Researcher: The target is an ATPase from Fodinibius, possibly just one domain of it: MKNIDSHFKQERSRIYDDQKHNAYRTTKKHPDPTICPVCGALYTNGRWTWEDLPEEASRVICPACRRTRDNYPAGIIELRGSFFDIHRTEIMNRVQHIKDLEISEHPLERFIRISEKKEKTTITTTGIHLARRIGDSLVKSYAGDLSYNYDDEHLIRVFWQRDL

The starting binder is an 87-residue miniprotein: NIFKILIKRKVNLNRLEIYDLVKAGKLTPEQGKERKAALEALYQRIMDEGAKTKFDSPEDAQAFQAKAEAELAKFKASLLKEAEANQ

Predicted starting complex, target first:
Amino acid sequence: MKNIDSHFKQERSRIYDDQKHNAYRTTKKHPDPTICPVCGALYTNGRWTWEDLPEEASRVICPACRRTRDNYPAGIIELRGSFFDIHRTEIMNRVQHIKDLEISEHPLERFIRISEKKEKTTITTTGIHLARRIGDSLVKSYAGDLSYNYDDEHLIRVFWQRDL
Amino acid sequence: NIFKILIKRKVNLNRLEIYDLVKAGKLTPEQGKERKAALEALYQRIMDEGAKTKFDSPEDAQAFQAKAEAELAKFKASLLKEAEANQ
């Protein structure tokens, strides 16, 4: 008779998680146009952009600003290894450059937090694509070991490590 | 260009503020039109200066960005002050 309560808790937890994740969904449709009053991004023609605010727009806090406010990432990147430690400044400059390239075409792909500790550097992102792009770029540029892990269907964990 | 994006975000937020103040009756429609034109002129000047300038270092580019953001913050403060004066 194991798991009746566990099954119901698991099912309720999944439904609750799906409802919470819907609040951060980047594919949700909004009136055209809509502005994010936090960051000034404009939703028009079915997507978020950096276009100019027209005379009148609806208001919605965009998914990226919601995730940032709530510290609820879509991506978590962990960078490790003695090669990373020695080349930290160079690699982090490249990571920032990748972020700058991404935000121009994908306004909802941003950093939330960077935590630099001796054993690892952790970066959290508002979107899955930025986290994946950073991992792919680091392995392409520096080799090392790369792995991805999707927790549920809504969070990517990216692990990159290179030792000397 | 990340600089253009960062500035445009603040310009859009200032446009939103002007709209709100006019709709609330805290600025006249004419004051709102003048402020929108001044904001556009400020944006164009910032973009033109950025395009003409060759920055010698990352610190110089960061200082230019900080100056531009401060001018946009000053614009917002001036906007709110005008709205208060109309009360």

Where do they meet?

Modeller: The binder's first helix lies across the target's strand and loop at I35 to G40, its stretch from W50 to R59, and a helix bearing D100 and S104. The structures are computed, and every effect on binding is a judgement drawn from a model's view of the interface, not a measurement.

Researcher: What if the binder takes K to F at position 8, L to Y at 13 and Y to M at 19? K8 pairs with target D52, L13 rests on target P37 to G40, and Y19 meets target E56.

Modeller: That design is far less likely to bind, by the model, and has no reliable placement. Phenylalanine cannot form a salt bridge, and tyrosine may crowd the target loop.

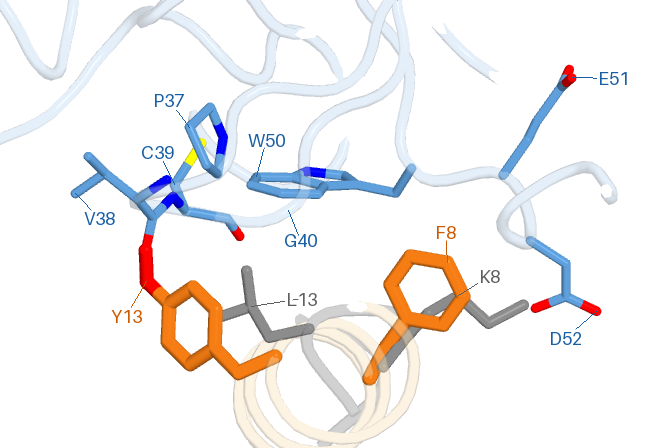
Binder L13Y and K8F by target P37 to G40 and D52, with old side chains gray, new ones orange and target residues blue. Dashes in these pictures mark polar contacts in a single prediction; a bond that most other predictions lack is treated as absent in the text.

Researcher: And R to Y at 9, L to S at 13 and R to H at 15? R9 touches target W50 and hydrogen-bonds to the C39 backbone, L13 covers the loop, and R15 contacts target L53 and pairs with D52.

Modeller: This is predicted to weaken binding greatly, leaving the pose uncertain. Serine offers little nonpolar surface, and tyrosine probably cannot reproduce arginine's backbone bond.

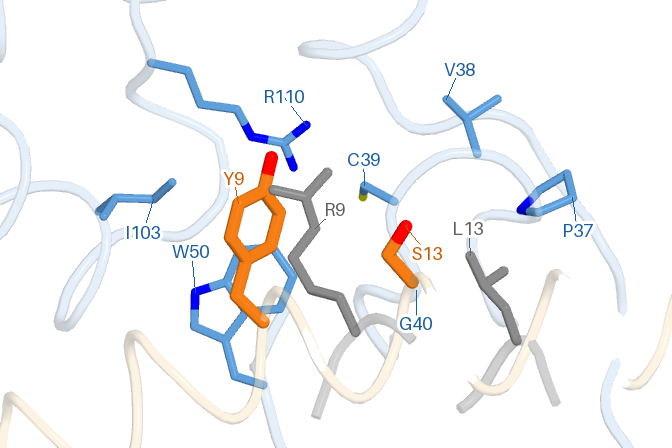
Binder R9Y and L13S near target P37 to G40 and W50.

Researcher: Take I to K at 5, N to G at 12 and R to M at 15. I5 sits against target W50 and S104, while N12 hydrogen-bonds to the target backbone at G40, E51 and L53.

Modeller: It comes out far behind in the prediction, without a dependable pose. Glycine lacks the bonding side chain and tends to loosen helices, while lysine brings charge to a packing site.

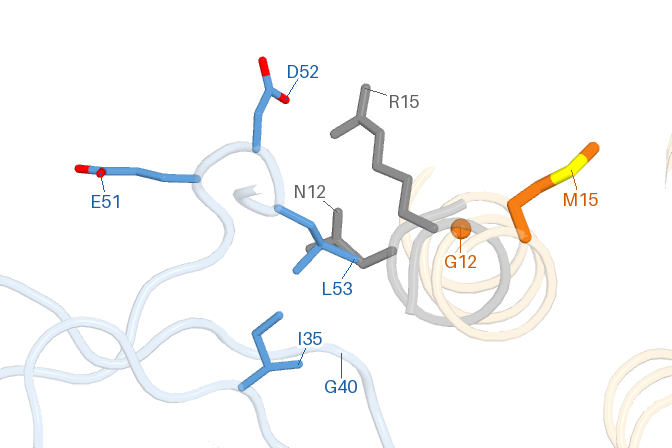
Binder N12G and R15M near target G40 and E51 to L53.

Researcher: How about I to L at 2, which touches target D100, with L to F at the loop-covering position 13?

Modeller: Predicted binding falls sharply, and no clear arrangement emerges. I suspect the ring fits the loop poorly, though the replacement at 2 could contribute.

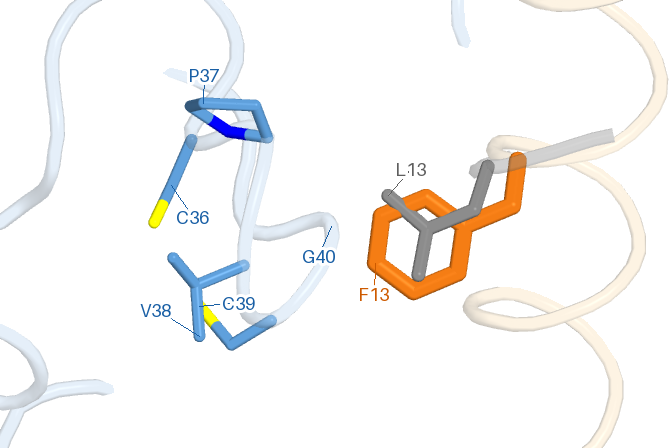
Binder L13F beside target C36 to G40.

Researcher: At those positions and the backbone-bonding asparagine, what about I to T at 2, N to D at 12 and L to M at 13?

Modeller: The model finds binding much less likely and cannot settle the pose. Aspartate keeps asparagine's shape but cannot donate hydrogen bonds, and its charge may clash with target E51 and D52.

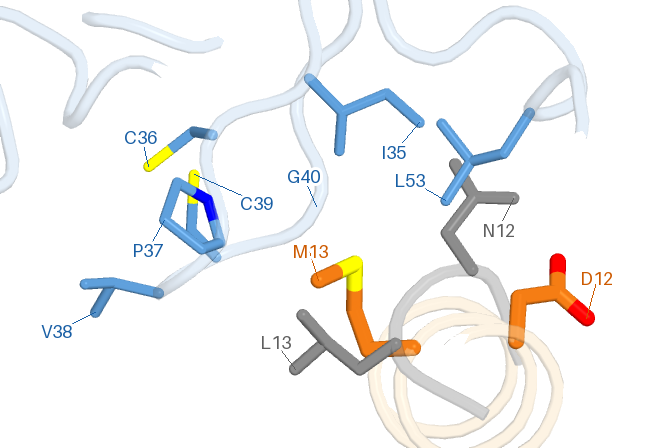
Binder L13M and N12D near target I35 to G40 and L53.

Researcher: Consider I to M at 2, N to L at 12 and R to Y at 15, changing the contacts with target D100, the backbone and D52.

Modeller: Together they are predicted to diminish binding severely, with no trustworthy pose. Leucine would leave target backbone groups without a polar partner, which may be the main cost.

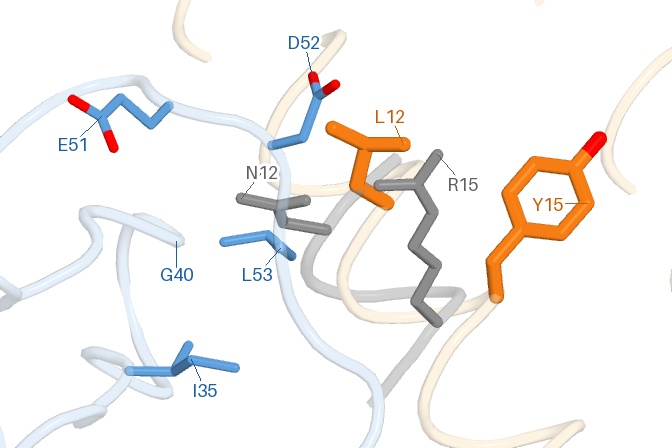
Binder N12L and R15Y near target G40 and E51 to L53.

Researcher: What of K to R at 8, R to Y at 9 and L to F at 16? K8 and R9 reach target D52 and C39, and L16 nestles among target I35, P37, L53 and R59.

Modeller: This lands far behind in the prediction, its placement unresolved. Position 8 stays positive, so the lost arginine at 9 or the added bulk at 16 seems more suspect.

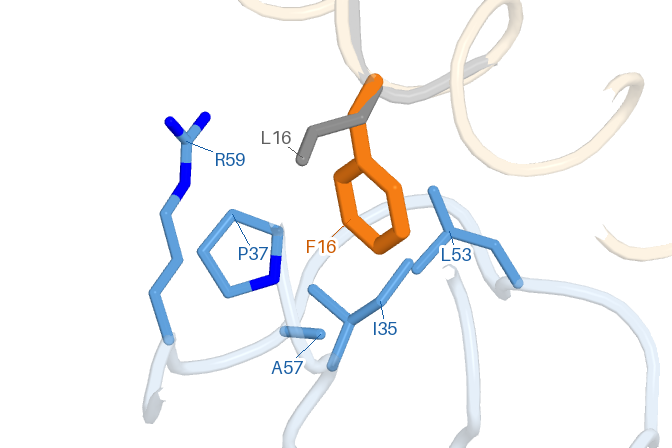
Binder L16F overlaid on the starting pose, among target I35, P37, L53 and R59.

Researcher: Suppose R to Y at 15, Y to K at 19 and K to R at 74. R15 and Y19 meet target D52 and E56, while K74, on the third helix, has no steady contact.

Modeller: Binding is predicted to weaken markedly. Y15 touches target L53 without pairing with D52, K19 bonds to the target's E55 backbone, and R74 stays clear. Binder N12 loses packing on target G40 and D52, so the tyrosine may be disturbing its neighbour's fit. The starting design remains the current lead.

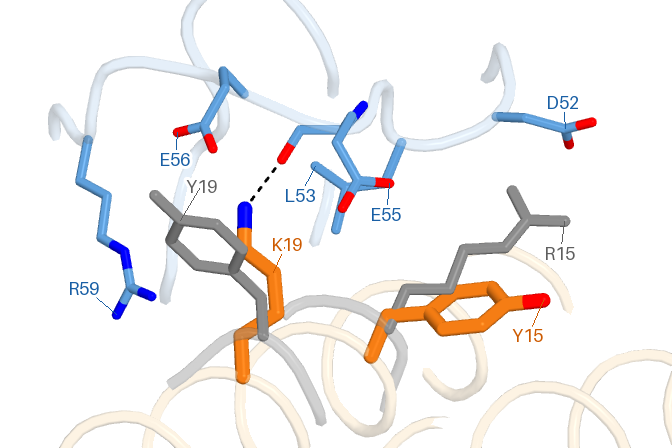
Binder Y19K and R15Y near target D52, L53, E55 and E56.

Researcher: What about I to M at 2, K to R at 36 and Y to Q at 43? I2 touches target D100. On the second helix, K36 pairs with target E55 and Y43 makes no lasting contact.

Modeller: The design is more likely to bind, by the model, and becomes the current lead. M2 reaches target I103 as well as D100, R36 loses the salt bridge, and Q43 grazes target D52. Methionine's longer reach may help, though nothing isolates it.

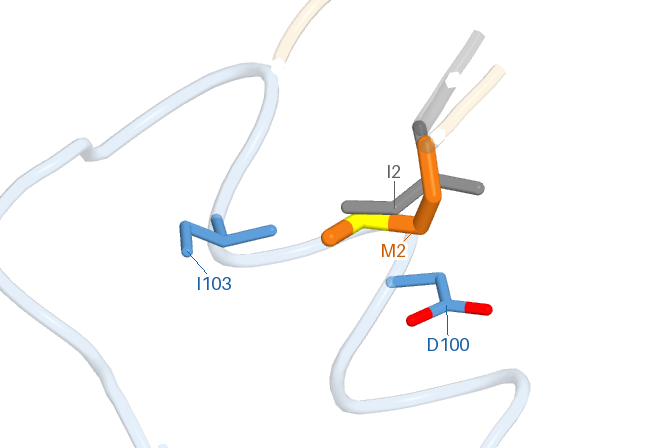
Binder I2M beside target D100 and I103.

Researcher: On that lead, take R to F at 9, Y to F at 19 and D to Y at 20. R9 bonds to target C39, Y19 lies against target E55 and E56, and D20 pairs with target R59.

Modeller: A steep loss of binding is predicted, with no firm pose. Removing both a backbone hydrogen bond and a salt bridge plausibly costs more than aromatic packing returns.

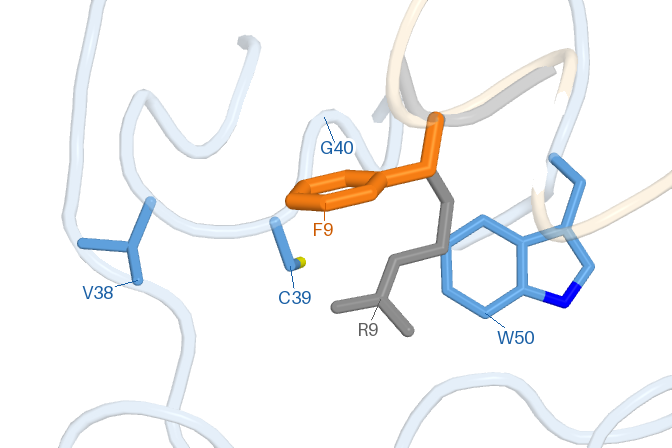
Binder R9F overlaid on the lead's pose, near target V38 to G40 and W50.

Researcher: And N to Q at 12, Y to K at 19 and I to L at 46? N12 holds the target backbone, Y19 meets target E55 and E56, and I46 has no steady partner.

Modeller: It comes out behind in the prediction, and the pose shifts. Q12 bonds to target D52 instead of the backbone sites, K19 pairs with target E55, and L46 stays clear. Binder R9 also loses target C39. Glutamine may be too long for asparagine's niche.

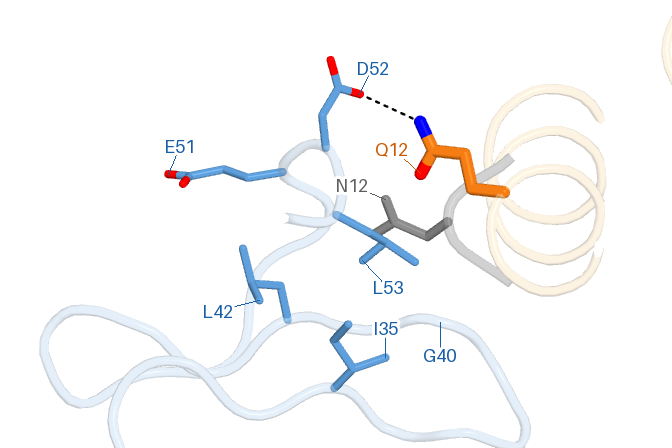
Binder N12Q near target G40 and E51 to L53.

Researcher: What happens with R to A at 15 and L to A at 16? R15 pairs with target D52, and L16 contacts target I35, P37, L53 and R59.

Modeller: These are predicted to boost binding, and the current lead takes both. A15 only brushes target L53, while A16 touches target I35 and hydrogen-bonds through its backbone to R59. Binder R36 gains a bond to the target's L53 backbone. The R15 salt bridge thus appears dispensable, and small, helix-favoring alanines may let the helix seat better.

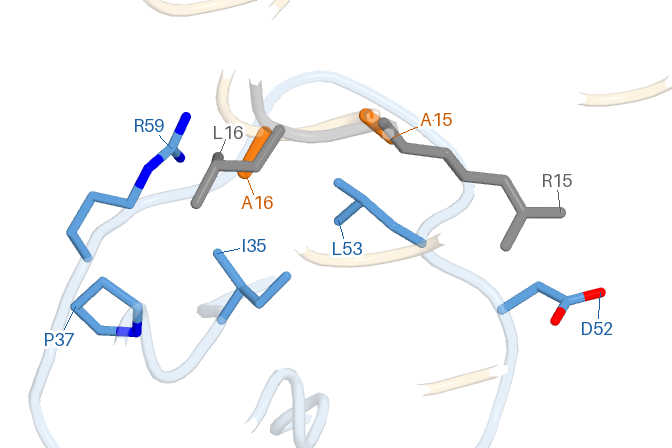
Binder L16A and R15A near target I35, P37, D52, L53 and R59.

Researcher: Then A to L at 16, beside target I35 and R59, with E to L at 17, which has no steady contact?

Modeller: The pair is less likely to bind, by the model. L16 recovers its old contacts and L17 makes none that last, while binder Y19 loses target L53. Bulk at 16 may hinder seating, but removing the glutamate could also matter.

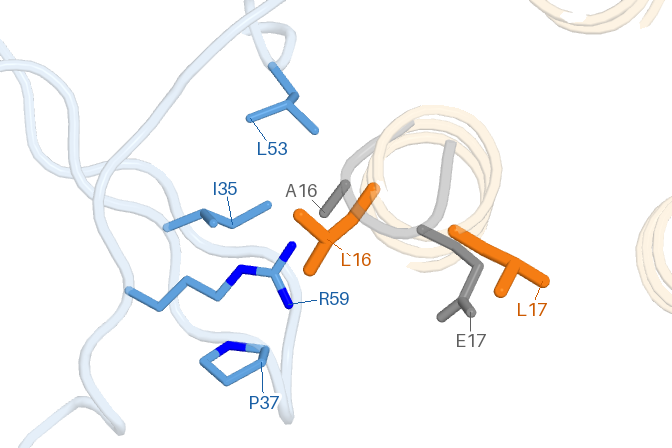
Binder A16L and E17L near target I35, P37, L53 and R59.

Researcher: How about N to S at 1, I to V at 5 and E to K at 40? Only I5 has steady partners, target W50 and S104.

Modeller: This comes out ahead in the prediction and is now the current lead. V5 keeps both partners, S1 skims target S104, and K40 has no stable contact. Binder A15 settles against target L53, while N12 stops packing there and R36 loses its bond. These contacts don't clearly explain the gain.

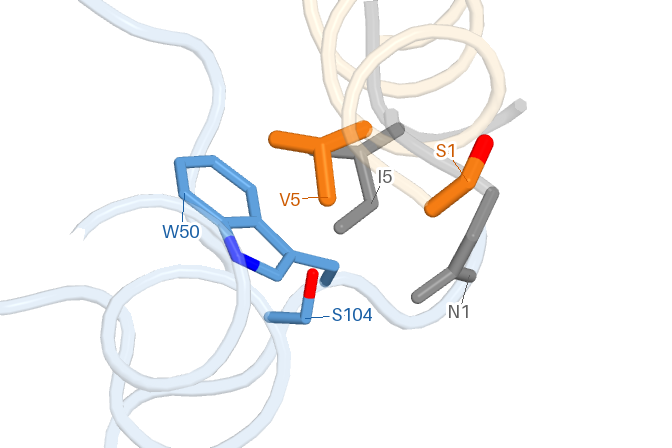
Binder I5V and N1S beside target W50 and S104.

Researcher: What about K to G at 8, which pairs with target D52, and N to Q at the backbone-bonding position 12?

Modeller: Predicted binding drops heavily, and the pose is undetermined. Glycine removes the lead's salt bridge to D52, perhaps compounding a poor glutamine fit.

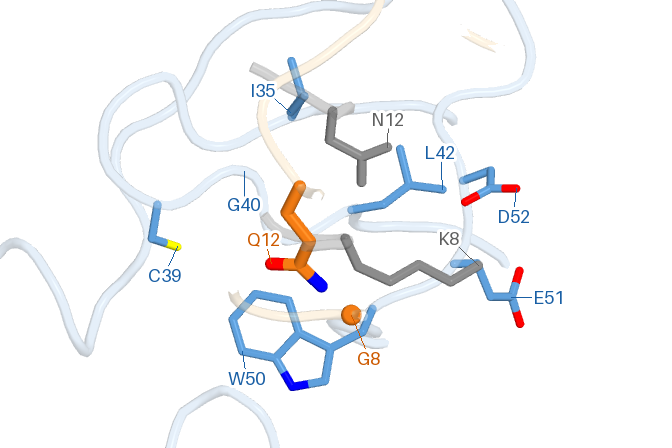
Binder N12Q and K8G overlaid on the lead's pose, near target G40, E51 and D52.

Researcher: Consider S to Y at 1, N to F at 12 and Y to D at 19. S1 skims target S104, N12 holds the target backbone, and Y19 covers target L53, E55 and E56.

Modeller: By the model, it is much less likely to bind and has no convincing placement. Phenylalanine cannot supply the hydrogen bonds, and the target's glutamates probably repel aspartate.

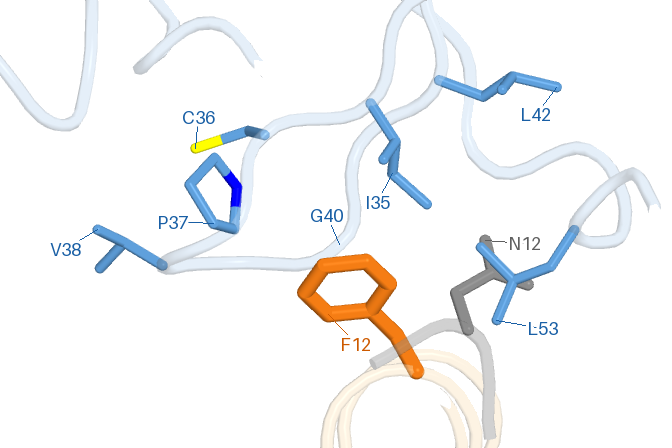
Binder N12F near target I35, G40 and L53.

Researcher: And K to E at 8 with R to N at 9, whose partners are target D52, and C39 and W50, respectively?

Modeller: They are predicted to diminish binding drastically, with no assured pose. Glutamate would face a like charge, and asparagine is probably too short to stand in for arginine.

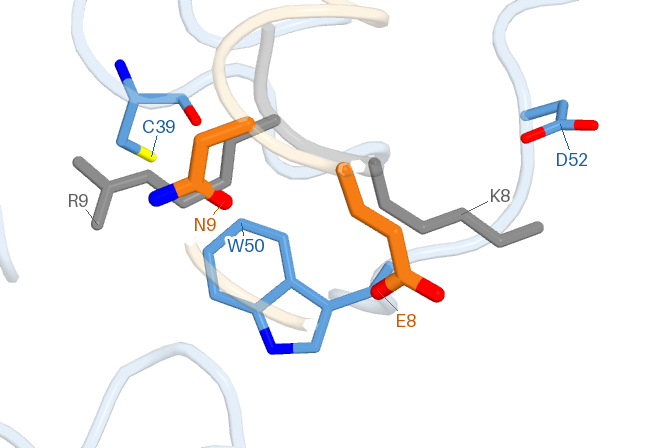
Binder R9N and K8E near target C39, W50 and D52.

Researcher: Which design is best overall?

Modeller: The current lead, predicted to bind far better than the start, with a confidently modelled interface. It carries binder S1, M2, V5, A15, A16, R36, K40 and Q43, the last now hydrogen-bonding to target D52. Its sequence is: SMFKVLIKRKVNLNAAEIYDLVKAGKLTPEQGKERRAALKALQQRIMDEGAKTKFDSPEDAQAFQAKAEAELAKFKASLLKEAEANQ

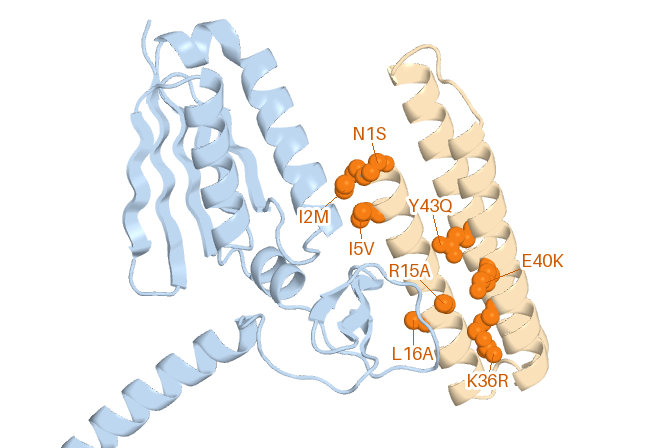
The final complex, target pale blue and binder pale orange, with side chains that differ from the start as orange spheres.

Researcher: What does this target want from a binder?

Modeller: The predictions favor a helix with asparagine at 12 bonding to the target backbone at G40, E51 and L53, arginine at 9 on target C39 and W50, and leucine at 13 over target P37 to G40. Lysine at 8 and aspartate at 20 complement target D52 and R59, and tyrosine at 19 covers L53, E55 and E56. Methionine at 2 and valine at 5 supply nonpolar packing, and alanines suit 15 and 16.

The predictions discourage replacing binder N12, even with close relatives, putting aromatic rings at 9, 13, 15 or 16, and placing acids at 8, 12 or 19. Since the replacements come in groups, each single-position preference remains an inference.